User: How can a nanobody grip a surface where greasy aromatic rings lie among positive charges, beside a strand offering backbone hydrogen bonds? The target is UPF0102 protein H5P28_12440 from Cerasicoccaceae.

Target sequence: MMLEKLGLRAPSDRAGRGRFGERKAAAFLRKKGYRVLVRNWRAGHDELDLVCQEGEVLVFVEVRTRDESALVGGFHSVTEEKKTRLRRACRAYLKQLRKHPAHTRFDIVELRLGQRGDFALYHHPNVSLFNQT

Starting nanobody: QVQLVESGGGLVQAGGSLRLSCAASGATFPIDEWTWFRQAPGKEREFVAAVLTSSGSTTYLPSVKGRFTISRDNAKNTVYLQMSSLKPEDTAVYYCGGIIINLGGNPSLHFYWGQGTQVTVSS

The predicted pose of the binder on its target:
Amino acid sequence: MMLEKLGLRAPSDRAGRGRFGERKAAAFLRKKGYRVLVRNWRAGHDELDLVCQEGEVLVFVEVRTRDESALVGGFHSVTEEKKTRLRRACRAYLKQLRKHPAHTRFDIVELRLGQRGDFALYHHPNVSLFNQT
Amino acid sequence: QVQLVESGGGLVQAGGSLRLSCAASGATFPIDEWTWFRQAPGKEREFVAAVLTSSGSTTYLPSVKGRFTISRDNAKNTVYLQMSSLKPEDTAVYYCGGIIINLGGNPSLHFYWGQGTQVTVSS
């Protein structure tokens, strides 16, 4: 448990690669100039993988694993139930802030698992969450 | 095609020392983070040490801290693991891992494994 919190657990199986990839998503976004504010935010049943700041924009980030859905990109594979939970979680986070941010955005970091234990992360900024029907 | 190749493993007596190396080829460079892992028979692969290539910042598994030193040579695109005061419990296959972050037109982070090198510490 402590080793996982420090990012010390090896990414040797599918679950381990998922957890390692989620922690490396924060490092990836930091290198792109984002400030990571919160990881694994939870309030009741609401969960957010990352909350970041890019300039004046508050950015909510979901890390998603992509298996054989290479033909279905990004957020399209997310169920409406998951989208509803994400919308609720984003609103819950905003309500606990003292000041409402001028701008908000939702991003996906896509985790693609390789055949030999390799993996990759791809960043998809500005994915529609609140206006999608 | 990025390939990581470890070398320097072998048989050593307890209390001895060994230096592992891992070189990257086929990369557009640089590696952003080097990591060593190890896997003993019948056990899960575990983290050993990591170094960030830009800052030189390091992290160690608590049980090896003070005995193992990770270092890198950016010019040779190589990471090292200097192991000293070796114990039988350090017996494992040691794997190199590398992270490349591309910030170009399609930003991505890639993680690659090496093939592993055997370290055996006899009592």

Advisor: It must cover the rings without stranding the charges. Every structure and outcome here is a computed prediction, not a measurement. Numbering runs sequentially along each chain, rather than by an antibody scheme, and swaps are always in the binder.

User: Take leucine 52 to isoleucine in CDR2 and proline 107 to asparagine in CDR3. Leu52 has no steady contact; Pro107 rests against target Phe28 and Lys32. Does the predicted hold loosen?

Advisor: No, it becomes firmer, making this the working design. The pose shifts, and Asn107 hydrogen-bonds to target Lys32 and the His123 backbone. Those bonds may help, but neither swap is isolated.

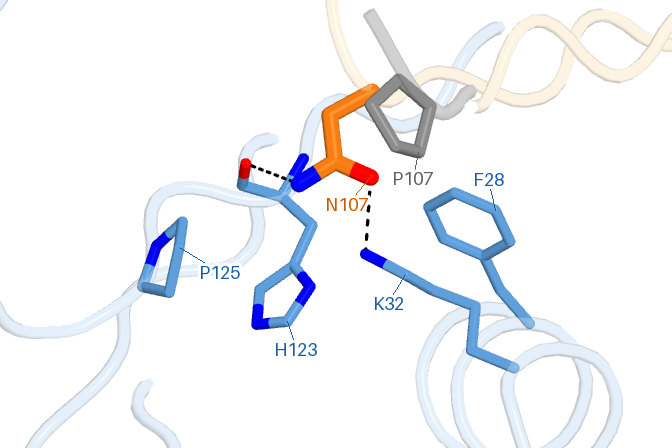
Proline 107 to asparagine near target Phe28, Lys32 and His123, with the old side chain gray, the new orange and the target blue. Here and below, any dashes link polar atoms that lie close in one sampled model; the text follows the consensus of the predictions, so the two can differ.

User: Do glycine 104 to arginine, asparagine 107 back to proline and serine 108 to alanine leave affinity intact? Gly104 has no steady partner, Asn107 makes those bonds, and Ser108 touches target Tyr122.

Advisor: Predicted affinity actually increases, and all three carry forward. In a shifted pose, Pro107 regains target Phe28, Ala108 keeps Tyr122, and Arg104 finds no steady partner. The asparagine's bonds appear dispensable.

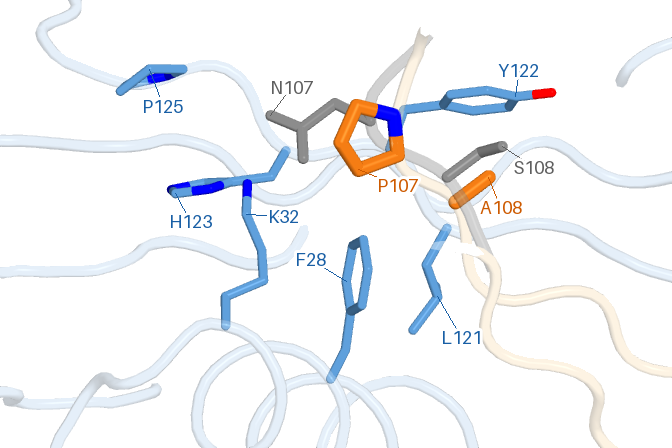
Asparagine 107 to proline and serine 108 to alanine, near target Phe28 and Tyr122.

User: What happens to affinity with phenylalanine 111 to histidine? This CDR3 residue contacts target Pro11, Phe20 and Phe119, pairing backbones with the last.

Advisor: Predicted affinity falls sharply, and no reliable pose emerges. Histidine is probably too polar for this greasy patch, so Phe111 stays.

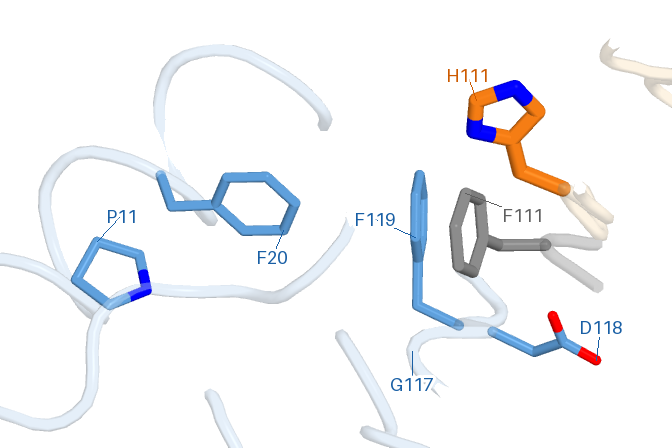
Phenylalanine 111 to histidine, near target Pro11, Phe20 and Phe119.

User: Does returning alanine 108 to serine, against target Tyr122, make a stronger partner?

Advisor: No, a weaker one is predicted. Ser108 still touches Tyr122, but binder Asn106 loses that contact. This isolates alanine's benefit, perhaps because a methyl suits the ring better than a hydroxyl does.

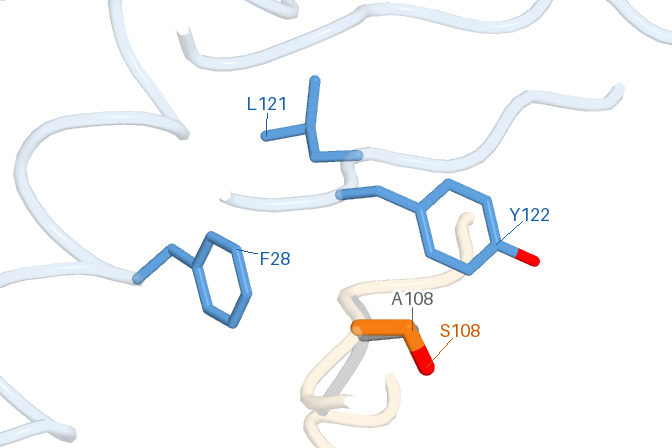
Alanine 108 to serine, beside target Tyr122.

User: How does isoleucine 99 to aspartate affect the favorability of binding? In CDR3, Ile99 lies against target Phe20 and Lys24.

Advisor: Computed favorability goes up, and Asp99 joins the working design. It forms a salt bridge with target Lys24, while the pose shifts and binder Glu33 gains one with target Arg23. Matching charges likely outweighs the lost greasy contact.

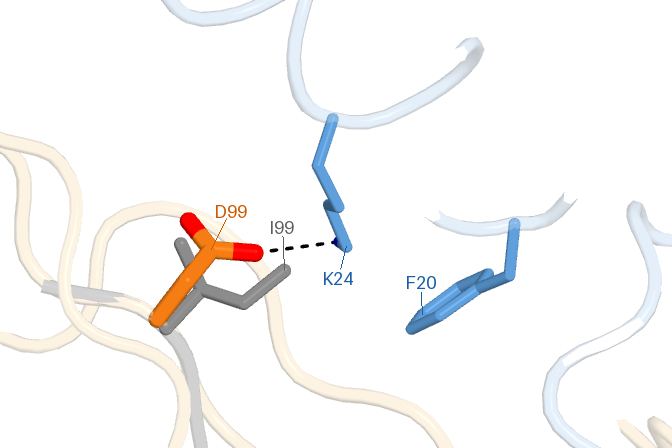
Isoleucine 99 to aspartate, near target Phe20 and Lys24.

User: Do aspartate 32 to asparagine, isoleucine 101 to glycine and leucine 109 to asparagine reduce the hold? Asp32 in CDR1 bridges to target Lys31. In CDR3, Ile101 touches target Phe28 and Lys31, while Leu109 touches target Lys24, Phe28 and Leu121, pairing backbones with Leu121.

Advisor: Yes, the predicted hold is greatly reduced, with no dependable pose. A charge and two hydrophobic side chains vanish together, so blame cannot be divided.

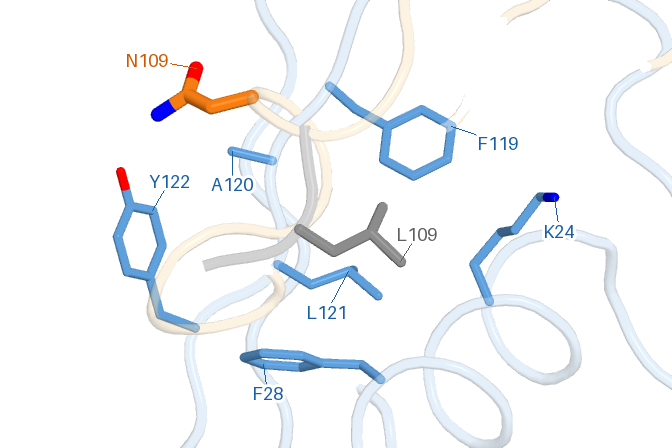
Leucine 109 to asparagine, overlaid on the earlier pose, near target Phe28 and Leu121.

User: Does affinity survive aspartate 99 to glutamate, asparagine 102 to threonine and asparagine 106 to glycine? Asp99 pairs with target Lys24, Asn102 has no steady contact, and Asn106 touches target Tyr122.

Advisor: No, predicted affinity drops steeply. The binder's placement is uncertain, so contacts cannot explain the loss.

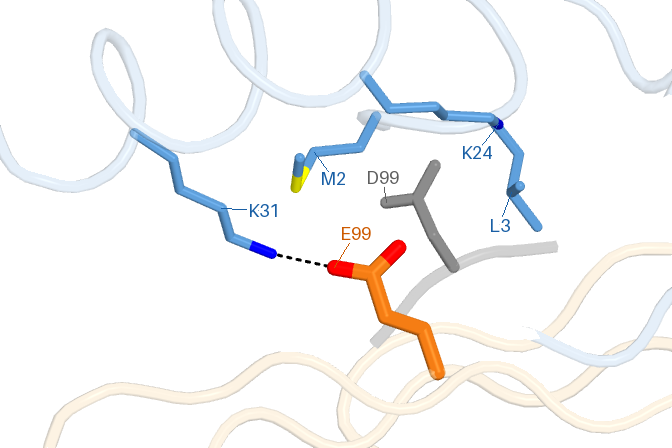
Aspartate 99 to glutamate, with target Lys24 and Lys31.

User: What happens with aspartate 99 to glutamate, alanine 108 to glutamate and phenylalanine 111 to tyrosine? Asp99 meets target Lys24, Ala108 meets Tyr122, and Phe111 now meets Phe20, Lys24 and Phe119.

Advisor: Predicted affinity falls a long way. Glu99 bridges to target Lys24 and Lys31, Glu108 bridges to Lys32, and Tyr111 keeps the ring's contacts. However, the pose shifts and binder Asp32 and Glu33 lose their previous salt bridges, so new pairs may come at the expense of better ones.

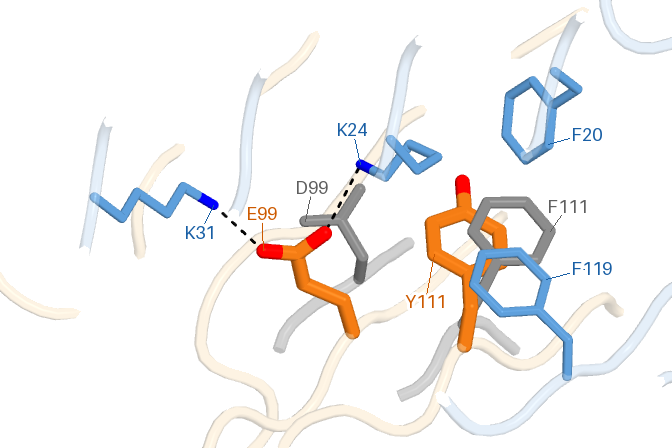
Phenylalanine 111 to tyrosine and aspartate 99 to glutamate, near target Phe20, Lys24 and Lys31.

User: Does leucine 109 to valine, amid target Lys24, Phe28 and Leu121, make a stronger partner?

Advisor: No, a far weaker one is predicted, without a convincing pose. Valine may be too short, or branch too near the backbone.

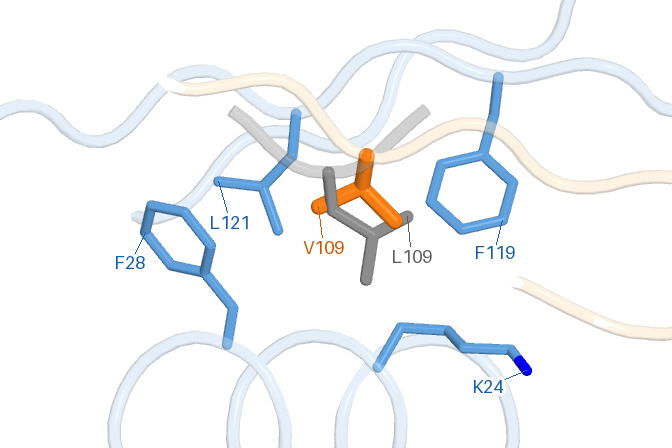
Leucine 109 to valine, near target Phe28 and Leu121.

User: How does favorability respond to phenylalanine 111 to leucine, at target Phe20, Lys24 and Phe119?

Advisor: It goes down heavily in the prediction. Leu111 keeps both aromatic neighbors and the backbone bond but loses target Lys24. Greasiness alone seems insufficient without the broad, flat ring.

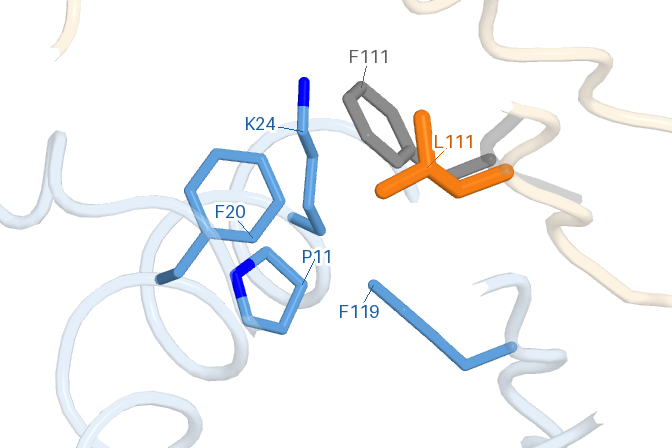
Phenylalanine 111 to leucine, near target Phe20, Lys24 and Phe119.

User: Do aspartate 99 to glutamate and alanine 108 to serine, facing target Lys24 and Tyr122 respectively, loosen the hold?

Advisor: Yes, the modelled hold is reduced. Ser108 keeps its neighbor and Glu99 adds target Lys31, while the pose shifts and CDR1's salt bridges rearrange. Serine already hurts alone, so glutamate's share is unclear.

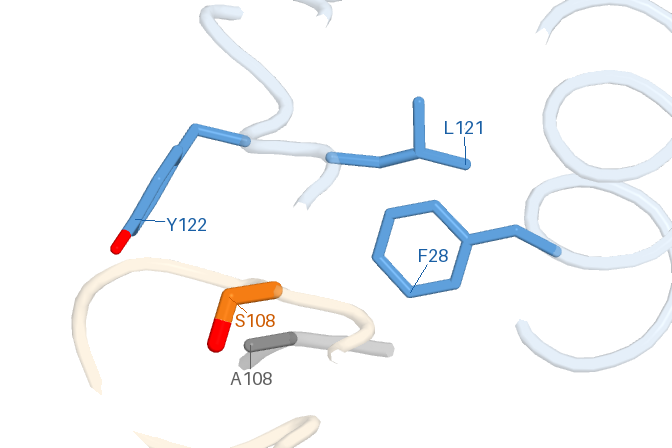
Alanine 108 to serine, near target Leu121 and Tyr122.

User: Does leucine 109 to isoleucine, again at target Lys24, Phe28 and Leu121, leave affinity intact?

Advisor: No, predicted affinity plunges, and the variant has no trustworthy pose. Isoleucine matches leucine's size but branches early like valine, suggesting that shape matters here.

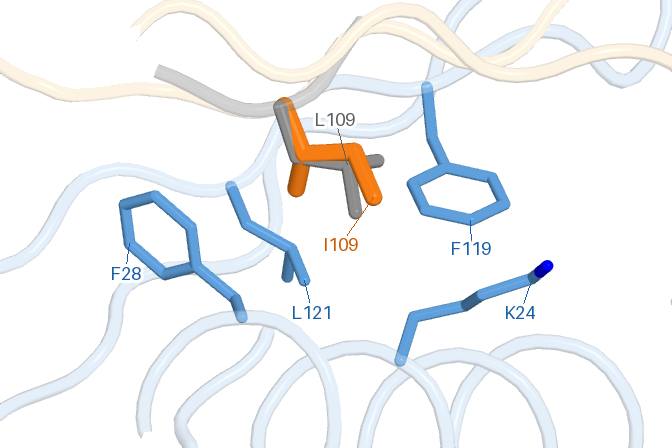
Leucine 109 to isoleucine, near target Lys24, Phe28 and Leu121.

User: What happens with threonine 35 to leucine, threonine 59 to leucine and aspartate 99 to serine? Thr35 in CDR1 grazes target Phe20 and Lys24, Thr59 in CDR2 grazes target Arg23, and Asp99 bridges to Lys24.

Advisor: Computed affinity falls sharply. In a shifted pose, Leu35 only brushes target Leu8, Leu59 brushes target Glu4, and Ser99 has no lasting contact. The missing salt bridge is a plausible cause, though not an isolated one.

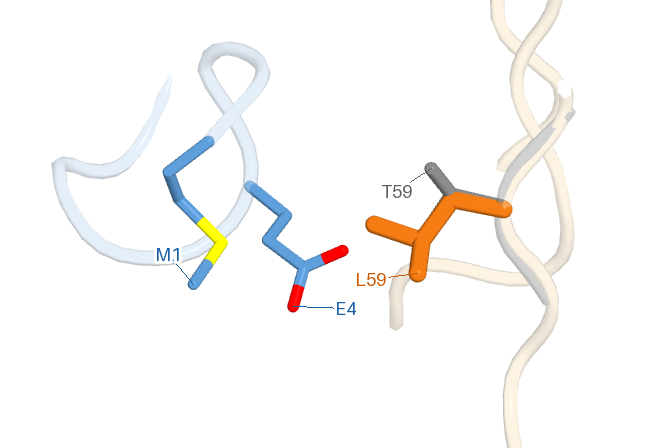
Threonine 59 to leucine near target Met1 and Glu4, with the old binder overlaid on the new pose.

User: Do leucine 103 to glutamine and alanine 108 to phenylalanine make a stronger partner? Leu103 in CDR3 lies along target Lys31 and Lys32, and Ala108 against Tyr122.

Advisor: No, a much weaker one is expected. Gln103 meets target Phe28, and Phe108 spreads across target Phe28, Val109 and Leu121 through His123. The pose shifts and binder Leu109 loses Phe28, so the new ring may displace a better contact.

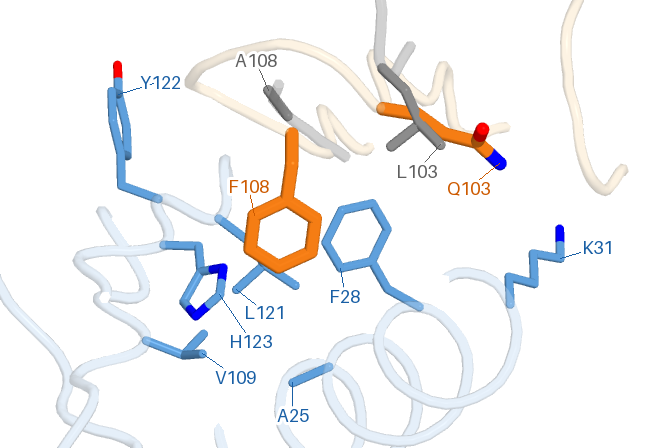
Alanine 108 to phenylalanine and leucine 103 to glutamine, near target Phe28, Lys31 and Tyr122.

User: How does alanine 108 to valine, beside target Tyr122, affect favorability?

Advisor: It is essentially unaffected in the prediction, so alanine stays. Val108 still touches Tyr122, suggesting room for a slightly larger nonpolar group.

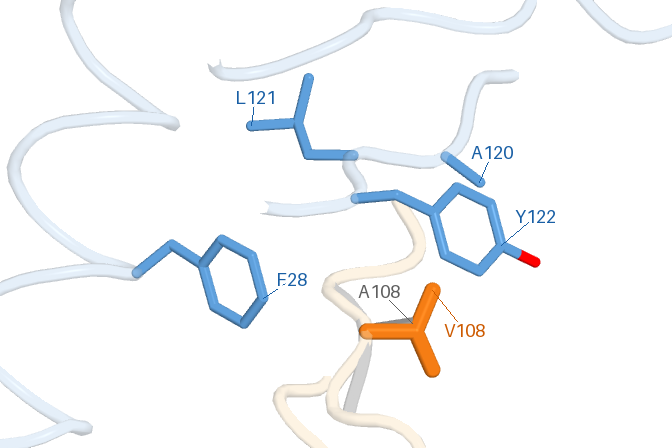
Alanine 108 to valine, near target Ala120 and Tyr122.

User: Do aspartate 32 to glutamate and phenylalanine 111 to leucine reduce the hold? Asp32 pairs with target Lys31, and Phe111 sits against target Phe20, Lys24 and Phe119.

Advisor: Yes, the predicted hold weakens greatly, with no settled pose. Leu111 is damaging alone, so this says little about Glu32.

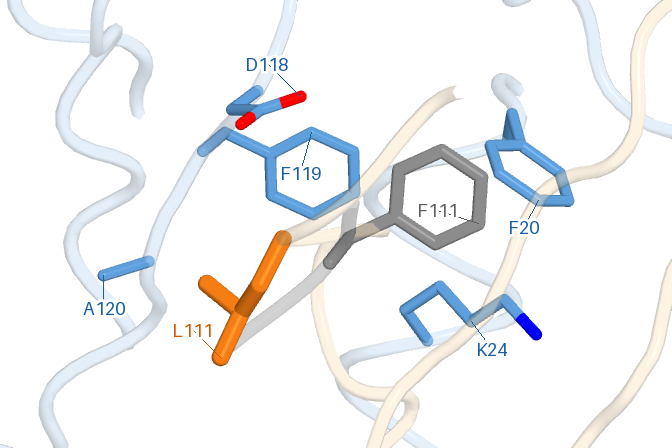
Phenylalanine 111 to leucine, overlaid on the earlier pose, near target Phe20 and Phe119.

User: What happens with proline 107 to tyrosine and phenylalanine 111 to tryptophan? Pro107 touches target Phe28, and Phe111 occupies the same patch as before.

Advisor: Predicted affinity falls steeply. Tyr107 adds target Lys32 and Trp111 keeps the old contacts, but the pose shifts and framework Trp113 loses target Leu8. Extra bulk at either position may be responsible.

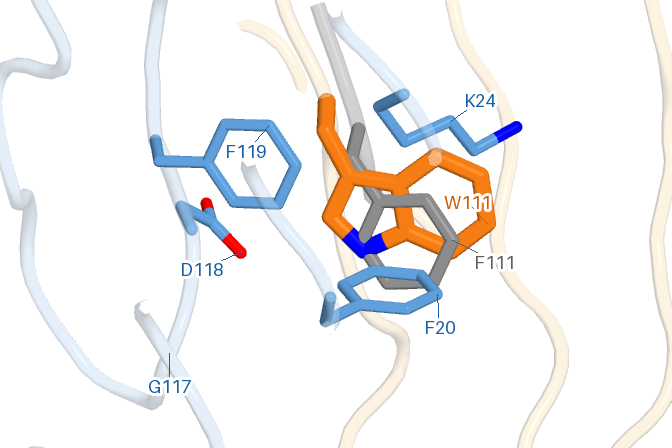
Phenylalanine 111 to tryptophan, near target Phe20, Lys24 and Phe119.

User: Which design comes out best?

Advisor: The working design carrying leucine 52 to isoleucine, isoleucine 99 to aspartate, glycine 104 to arginine and serine 108 to alanine. It is predicted to bind far better than the start, with a confidently modelled interface.

Its sequence: QVQLVESGGGLVQAGGSLRLSCAASGATFPIDEWTWFRQAPGKEREFVAAVITSSGSTTYLPSVKGRFTISRDNAKNTVYLQMSSLKPEDTAVYYCGGDIINLRGNPALHFYWGQGTQVTVSS

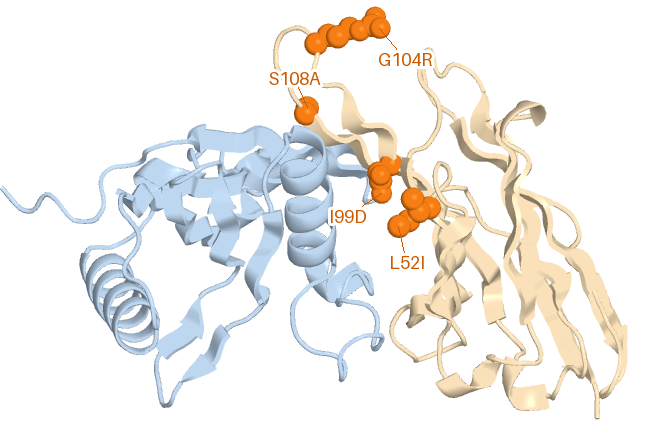
The whole final complex, target pale blue and binder pale orange, with side chains that differ from the start as orange spheres.

User: What does this target want from a binder?

Advisor: The predictions favor a CDR3 that pairs backbones with target Phe119 and Leu121, placing binder Leu109 against target Phe28 and binder Phe111 against target Phe20. Framework Trp113 extends this contact to target Gly117 and Asp118, while binder Ile101 and Leu103 cover the helix around target Lys31.

They also favor a small nonpolar residue at binder position 108 and aspartate at 99, facing target Lys24. Binder Asp32, Glu33 and Glu44 meet positive charges too, though their individual worth is untested, as is that of Ile52 and Arg104.

Avoid early branching at 109, histidine or leucine at 111, and serine at 108. Larger rings at 111, bulky or charged residues at 108 and glutamate at 99 fare poorly too, but appear only in combinations. Fit seems to matter more than added contacts.